Engineer: The starting design is an 83-residue minibinder against the chemotaxis protein CheW from Paenibacillaceae.

Target: MAADTKTIVFSIGTEEYGIEVEHVKTIERMMPMTRVPKTPPFVKGVVNLRGVVVPVIHLASRFGLPENEPTENSRIVMVSVGDLEVGFIVDSANDVIDVNADRIEEPPEVVGGIRAKYLRGIAKVGENRLLVMLNLSEVLNKSEIIQLEQMED

Starting binder: QEFTITNHEVYPLAGLRFLVKLKDGTVNGRKFDKIQEGEAEEDSPNVKKFIARDLATDTRYLATLTKNADGTWDAIAVELPPQ

In silico complex, binder last:
Amino acid sequence: MAADTKTIVFSIGTEEYGIEVEHVKTIERMMPMTRVPKTPPFVKGVVNLRGVVVPVIHLASRFGLPENEPTENSRIVMVSVGDLEVGFIVDSANDVIDVNADRIEEPPEVVGGIRAKYLRGIAKVGENRLLVMLNLSEVLNKSEIIQLEQMED
Amino acid sequence: QEFTITNHEVYPLAGLRFLVKLKDGTVNGRKFDKIQEGEAEEDSPNVKKFIARDLATDTRYLATLTKNADGTWDAIAVELPPQ
């Protein structure tokens, strides 16, 4: 397996993260959200994305990291997890690069305060540039996926 | 209004989507995001057209990419009204 994979690069704080574009539906500006009661704090609510109701989570909060205040660079990265469509609020999402899967190295048990189970690994993508690759299937557990699916149309 | 997009890379995606990376985010004097995402209006071997919205400036546009004999692409865009 030698094929490069197009990868969306986004940031939380000073760290850069990657999600393969095949999982990314679109990237949006911050938009008005409707809070849904009795959801975990990392669930920010739902948005109306061109007539479709999509649940949105704050990815830093999901990882147990502090939430930064939204800026004009904040983005919602809309992804597919199985049949679930969900938005991830991130501090920026403004790059796409080629990443060779064979060059993704296993992460330490904790990377930047984030448990390794959420991560596919670490990719060196340039001189002094590391990309923390997400394991999208592990970002949400089964019960969280079920709860979020009940929020979408 | 019409403007030229230079210094770009095009990444075709599934579902008639395009992802375009602007190596230099300055477009016609404005600072666009480096990532531009669009949906195809035309996708043929020598001509690609897509509608996109630059998230940094909230600018909607129709881009036309035309393939040159040397395999490179010229890109011209026309700003569209907001939706």

How does it sit?

Analyst: Its strands lie against those of CheW. Binder Y11, L19, K21 and I35 gather around target V96, while binder R17 and E37 hydrogen-bond along target K25 to I27. Binder K21, D33 and R53 form salt bridges with target D95, R75 and E28, respectively. Every structure and effect on binding here is a computer prediction, not a measurement.

Engineer: The first round mutates the binder with K34P/E37T/E42K/L55I. Loop residues K34 and L55 touch target N94 and I27 to R29, respectively; strand residue E37 hydrogen-bonds to target T26 and I27; E42 has no steady partner. What happens?

Analyst: The modelled interface improves, and this becomes the reference. T37 keeps both hydrogen bonds and packs against target I27, while binder R17 gains target T26 and E28. I55 loses contact, and binder positions 34 and 35 lose their backbone bonds to target N94. Threonine may suit a strand better than glutamate, though no mutation is isolated.

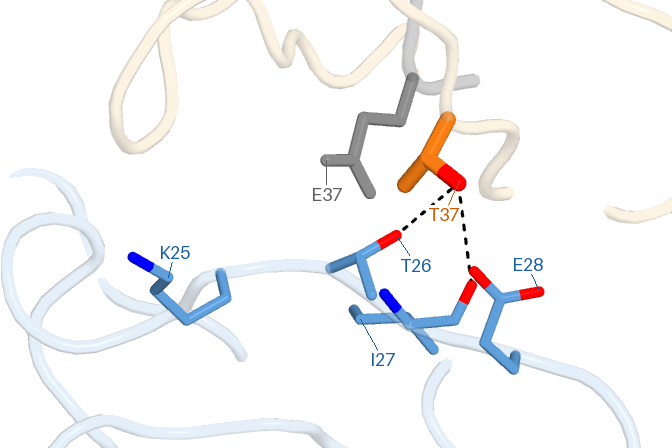
E37T beside target T26 and I27, with the old side chain gray, the new one orange and target residues blue. In every panel, a dashed line is a polar contact in that particular model; the text follows the consensus of the predictions, so the two can differ.

Engineer: What about Y11E/R17D/I35D? All sit in strands: Y11 against target K6 and V96, R17 bonding to target T26 and E28, and I35 against target N94 and D95.

Analyst: The modelled interface deteriorates sharply, leaving no reliable placement. Acids replacing hydrophobic side chains probably cost packing, and target E28 and D95 could repel the new charges.

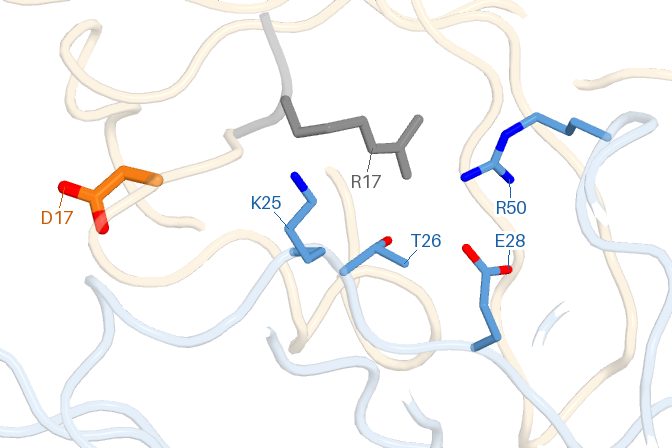
R17D near target T26, E28 and R50, overlaid on the earlier design's pose.

Engineer: And L13N/R17K/I35D? L13, in the second strand, rests on target K25; R17 and I35 sit as before.

Analyst: This is predicted to bind far more weakly, without a dependable pose. Keeping a positive charge at 17 is not enough. The recurring I35D is a suspect, as is the lost leucine at 13.

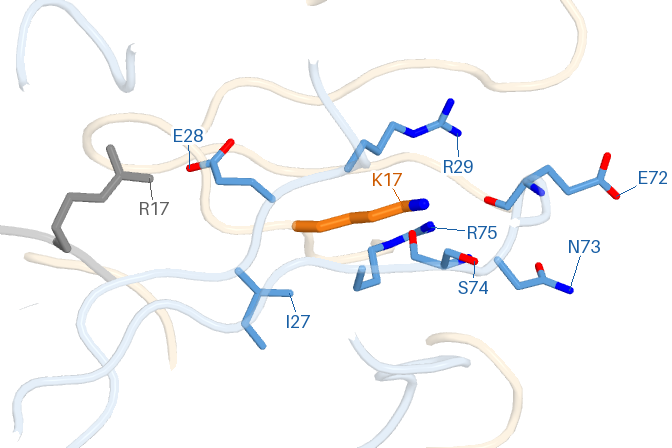
R17K overlaid on the earlier design's pose, with target E28, R29 and R75.

Engineer: Next is H8A/L16G/I35L. Loop residue H8 and strand residue L16 have no regular contacts, while I35 lies on target N94 and D95.

Analyst: Predicted binding is tighter, so these mutations join the reference. L35 also reaches target V96, and binder L19 picks up target I8, although binder R17 loses its salt bridge. Leucine's shape may fit this patch better, but the other mutations could contribute indirectly.

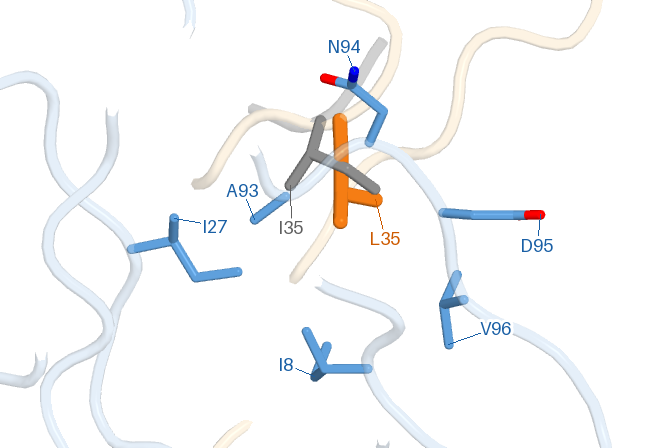
I35L beside target N94, D95 and V96.

Engineer: How does L13P/L19I/L35F fare? L13 now touches target V24, L19 in the third strand touches target I8 and V96, and L35 covers target N94 to V96.

Analyst: The modelled interface deteriorates badly, and no convincing complex emerges. Proline can disrupt a strand, and phenylalanine may be too bulky at 35.

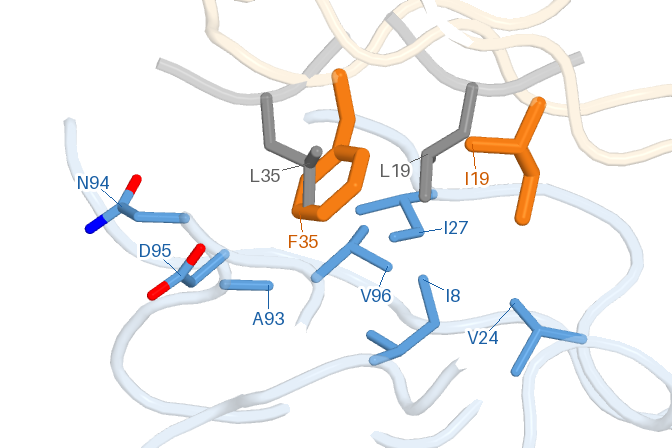
L35F and L19I near target I8, N94 and V96.

Engineer: Consider L19M/K21I/T37I. L19 packs against target I8 and V96. Along the same strand, K21 pairs with target D95 and bonds to the V96 backbone. T37 hydrogen-bonds to target T26.

Analyst: Much weaker binding is predicted, with the binder's position uncertain. Isoleucine side chains can form neither salt bridges nor hydrogen bonds, so polar anchors are probably lost.

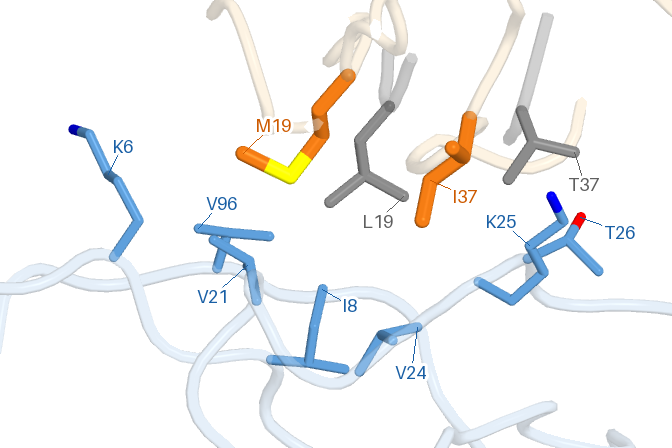
L19M and T37I with target I8, T26 and V96.

Engineer: What of Y11F/L19V/G38L? Y11 touches target K6 and V96, L19 touches target I8 and V96, and G38, in the fourth strand, has no steady contact.

Analyst: The modelled interface deteriorates. F11 keeps tyrosine's partners and L38 finds none, but V19 only grazes target V96, and binder T37 loses its bond to target T26. Valine may be too short to fill the space.

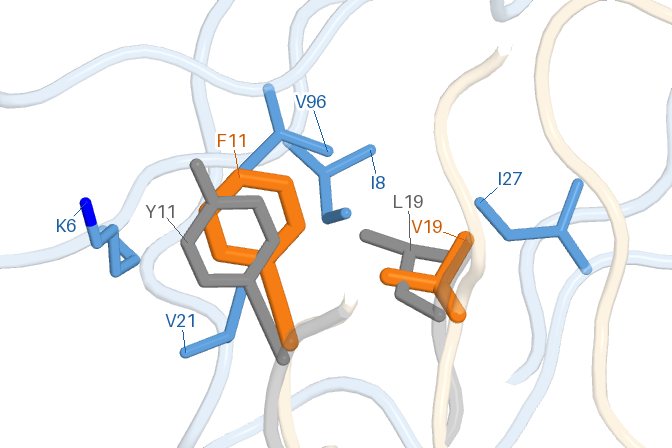
Y11F and L19V near target K6, I8 and V96.

Engineer: Then Y11D/L19W/K21R/T37N? The first three positions surround target V96, with K21 also bridging to target D95, and T37 touches target T26 and I27.

Analyst: It is predicted to bind far more weakly, and no pose is trustworthy. Losing the ring at 11 while forcing tryptophan into 19 plausibly spoils the hydrophobic cluster.

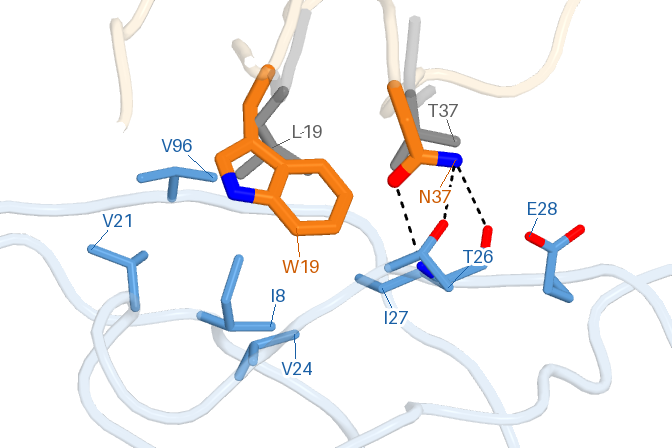
L19W and T37N with target I8, T26 and V96.

Engineer: How about Y11M/R17Q/R53Y? Y11 rests on target K6 and V96, R17 bonds to and packs against target T26, and R53, in the fifth strand, sits near the like charge of target R29.

Analyst: Here the modelled interface deteriorates. M11 touches only target V96, Q17 keeps the hydrogen bond without the packing, and Y53 lies against target R29. The lost packing may outweigh any relief from charge repulsion.

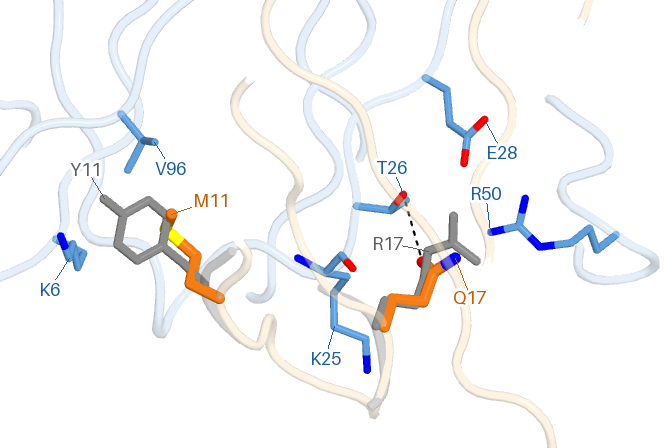
R17Q and Y11M near target K6, T26 and V96.

Engineer: And L13F/D33E/L35F? L13 contacts target V24, loop residue D33 forms salt bridges with target R29 and R75, and L35 covers target N94 to V96.

Analyst: Predicted binding weakens greatly, with no settled arrangement. Glutamate preserves the charge, so crowding by the aromatic rings seems likelier.

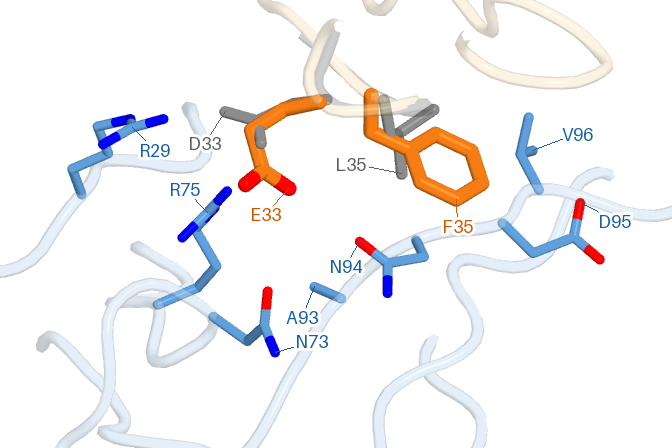
L35F and D33E overlaid on the earlier design's pose, near target R29, R75 and N94.

Engineer: Take Y11F/R17K/P34L/T37S. Y11 meets target K6 and V96, R17 and T37 both hydrogen-bond to target T26, and P34 leans on target N94.

Analyst: The variant is predicted to bind more weakly. F11 holds its contacts and L34 spreads across target N94 to V96, but K17 only packs against target T26, and S37 has no steady partner. Losing the hydrogen bonds to that threonine is a plausible cause.

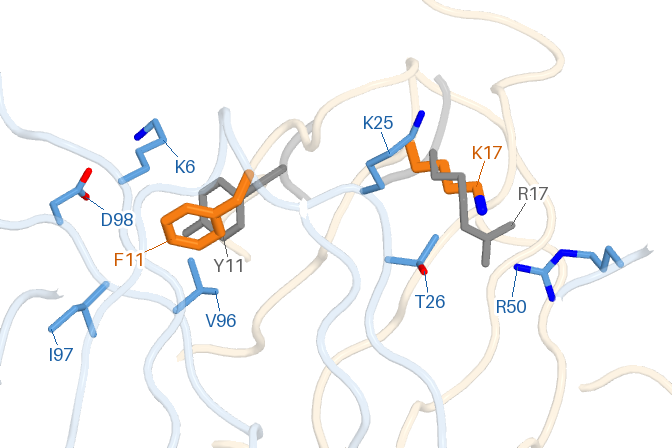
R17K and Y11F with target K6, T26 and V96.

Engineer: What does L13Y/R17V/L35V/D58W do? L13 touches target V24, R17 target T26, and L35 target N94 to V96. D58, in the sixth strand, has no consistent contact.

Analyst: The modelled interface deteriorates severely, and the binder cannot be placed with confidence. Valine cannot supply arginine's hydrogen bond and shortens the reach at 35, while tyrosine may crowd 13. Their shares can't be separated.

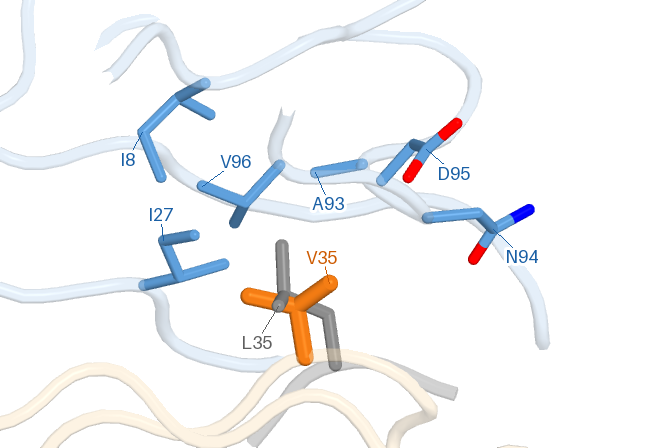
L35V beside target N94, D95 and V96.

Engineer: Now P12E/R17E/D33E. Strand residue P12 brushes target V21, R17 bonds to target T26 near the positive R50, and D33 pairs with target R29 and R75.

Analyst: Weaker binding is predicted. E12 and E33 keep the old contacts. E17 still bonds to target T26 and gains a salt bridge with R50, but sits near the negative E28, and binder T37 loses target T26. Reversing the charge apparently trades one repulsion for another.

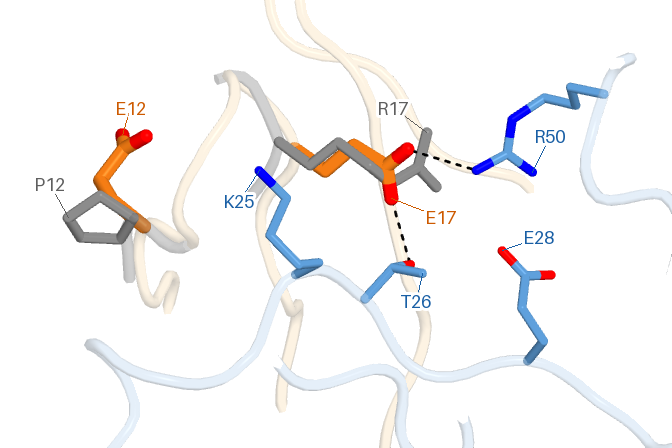
R17E and P12E with target T26, E28 and R50.

Engineer: What about E39Q/T59I/A77L? These sit in the fourth, sixth and seventh strands, none in steady contact with CheW.

Analyst: The modelled interface improves, making this the reference. The new residues make no steady contact either. Binder R53 is no longer close to target R29, but binder L19 and T37 lose packing against target I8 and T26, respectively. The contacts don't clearly explain the gain; an effect on the binder's own fold is possible.

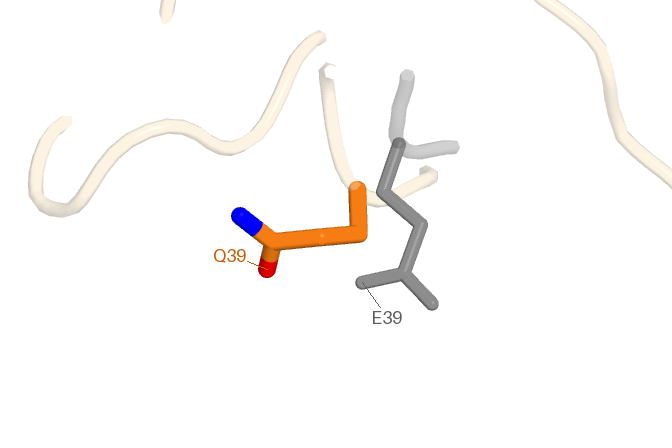
E39Q, with no target residue close enough to be drawn.

Engineer: Next, R17K/D24N/L35F? R17 bonds to target T26, loop residue D24 has no regular partner, and L35 now lies on target A93 to D95.

Analyst: This is predicted to bind much more weakly, lacking a credible pose. An earlier variant carrying R17K still docked, so suspicion falls mainly on L35F.

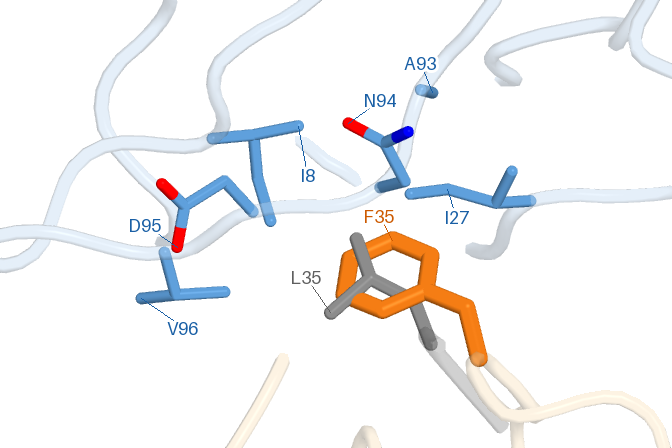
L35F near target A93, N94 and D95.

Engineer: And P12F/A14Q/K21W? P12 skims target V21. A14, on the same strand, shares a backbone hydrogen bond with target V24 and touches K25. K21 holds target D95 and V96.

Analyst: The modelled interface deteriorates drastically, with no firm docking position. Tryptophan cannot keep the salt bridge, and larger residues at 12 and 14 may obstruct the close backbone approach.

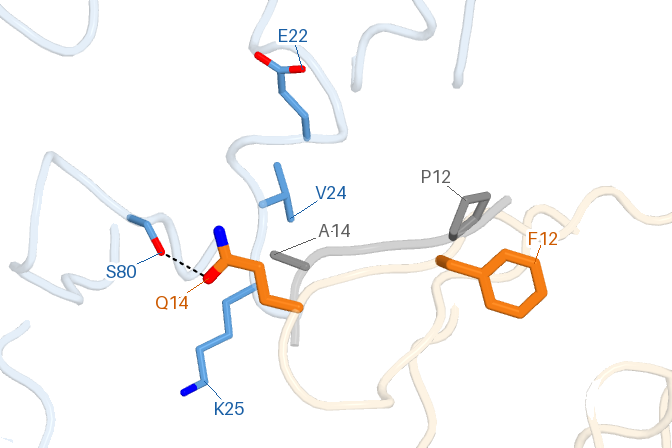
A14Q and P12F with target E22, V24 and K25.

Engineer: How does L13F/A14W/D33F/P34N do? L13 and A14 lie against the target stretch from V21 to K25, D33 pairs with target R29 and R75, and P34 touches target N94.

Analyst: Far weaker binding is predicted, and the pose is unresolved. Bulky rings may prevent the backbones from meeting, while F33 removes the charge facing the arginines.

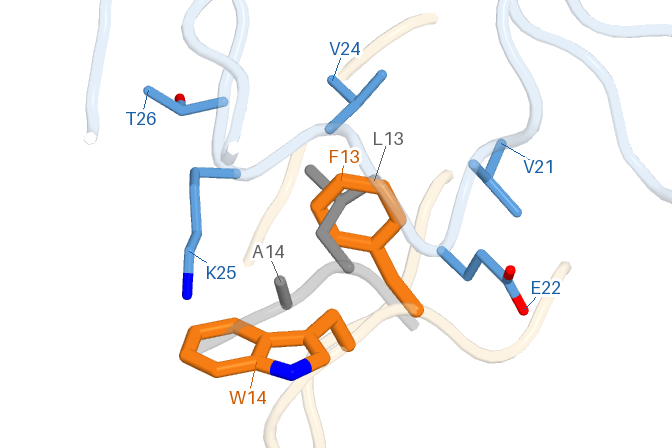
L13F and A14W near target V21, V24 and K25.

Engineer: What about Y11F/R17K/K21R/L35F? Y11 touches target K6 and V96, R17 target T26, K21 target D95 and V96, and L35 target A93 to D95.

Analyst: Despite the similar chemistry, the modelled interface deteriorates steeply, without a reliable pose. Y11F and R17K have docked together before, which points toward L35F or K21R, though neither appears alone.

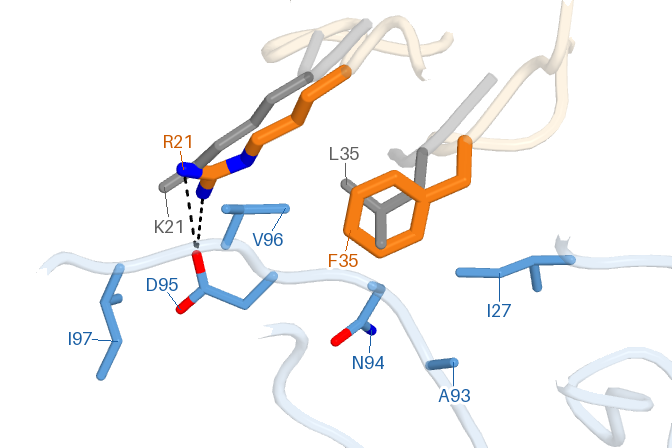
L35F and K21R beside target N94, D95 and V96.

Engineer: Which design comes out best overall?

Analyst: The one combining K34P/E37T/E42K/L55I, H8A/L16G/I35L and E39Q/T59I/A77L. It has a confidently modelled interface and is predicted to bind far more tightly than the start.

Final binder: QEFTITNAEVYPLAGGRFLVKLKDGTVNGRKFDPLQTGQAEKDSPNVKKFIARDIATDIRYLATLTKNADGTWDAILVELPPQ

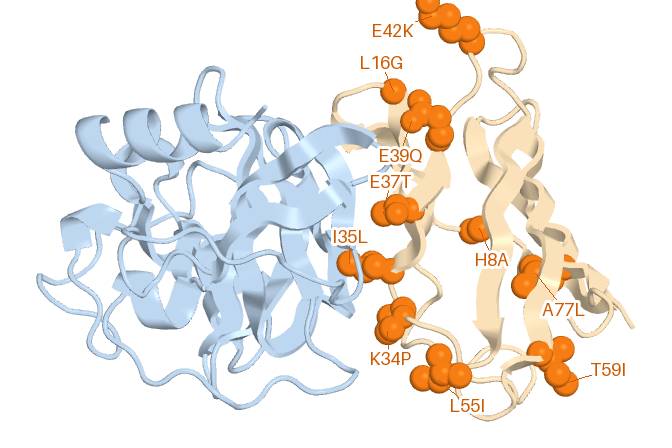
The final complex, with the target pale blue, the binder pale orange and side chains differing from the start as orange spheres.

Engineer: So what does this target want from a binder?

Analyst: The predictions favor hydrophobic packing of the right size, flanked by polar anchors. Binder Y11 and L19 cover target V96, and L35 lies along target A93 to D95. Binder L13 rests on target V21, V24 and K25, beside a small A14 whose backbone bonds to target V24. Binder R17 and T37 hydrogen-bond to target T26. Binder K21 supplies a positive charge for target D95, and D33 a negative one for target R29 and R75.

The predictions disfavor acids at binder 11 and 35, aromatic bulk at 13, 14, 19 and 35, replacing L13 or K21, and giving up hydrogen bonds to target T26. Even conservative swaps deserve caution, although these preferences are all inferred from mutations made in groups.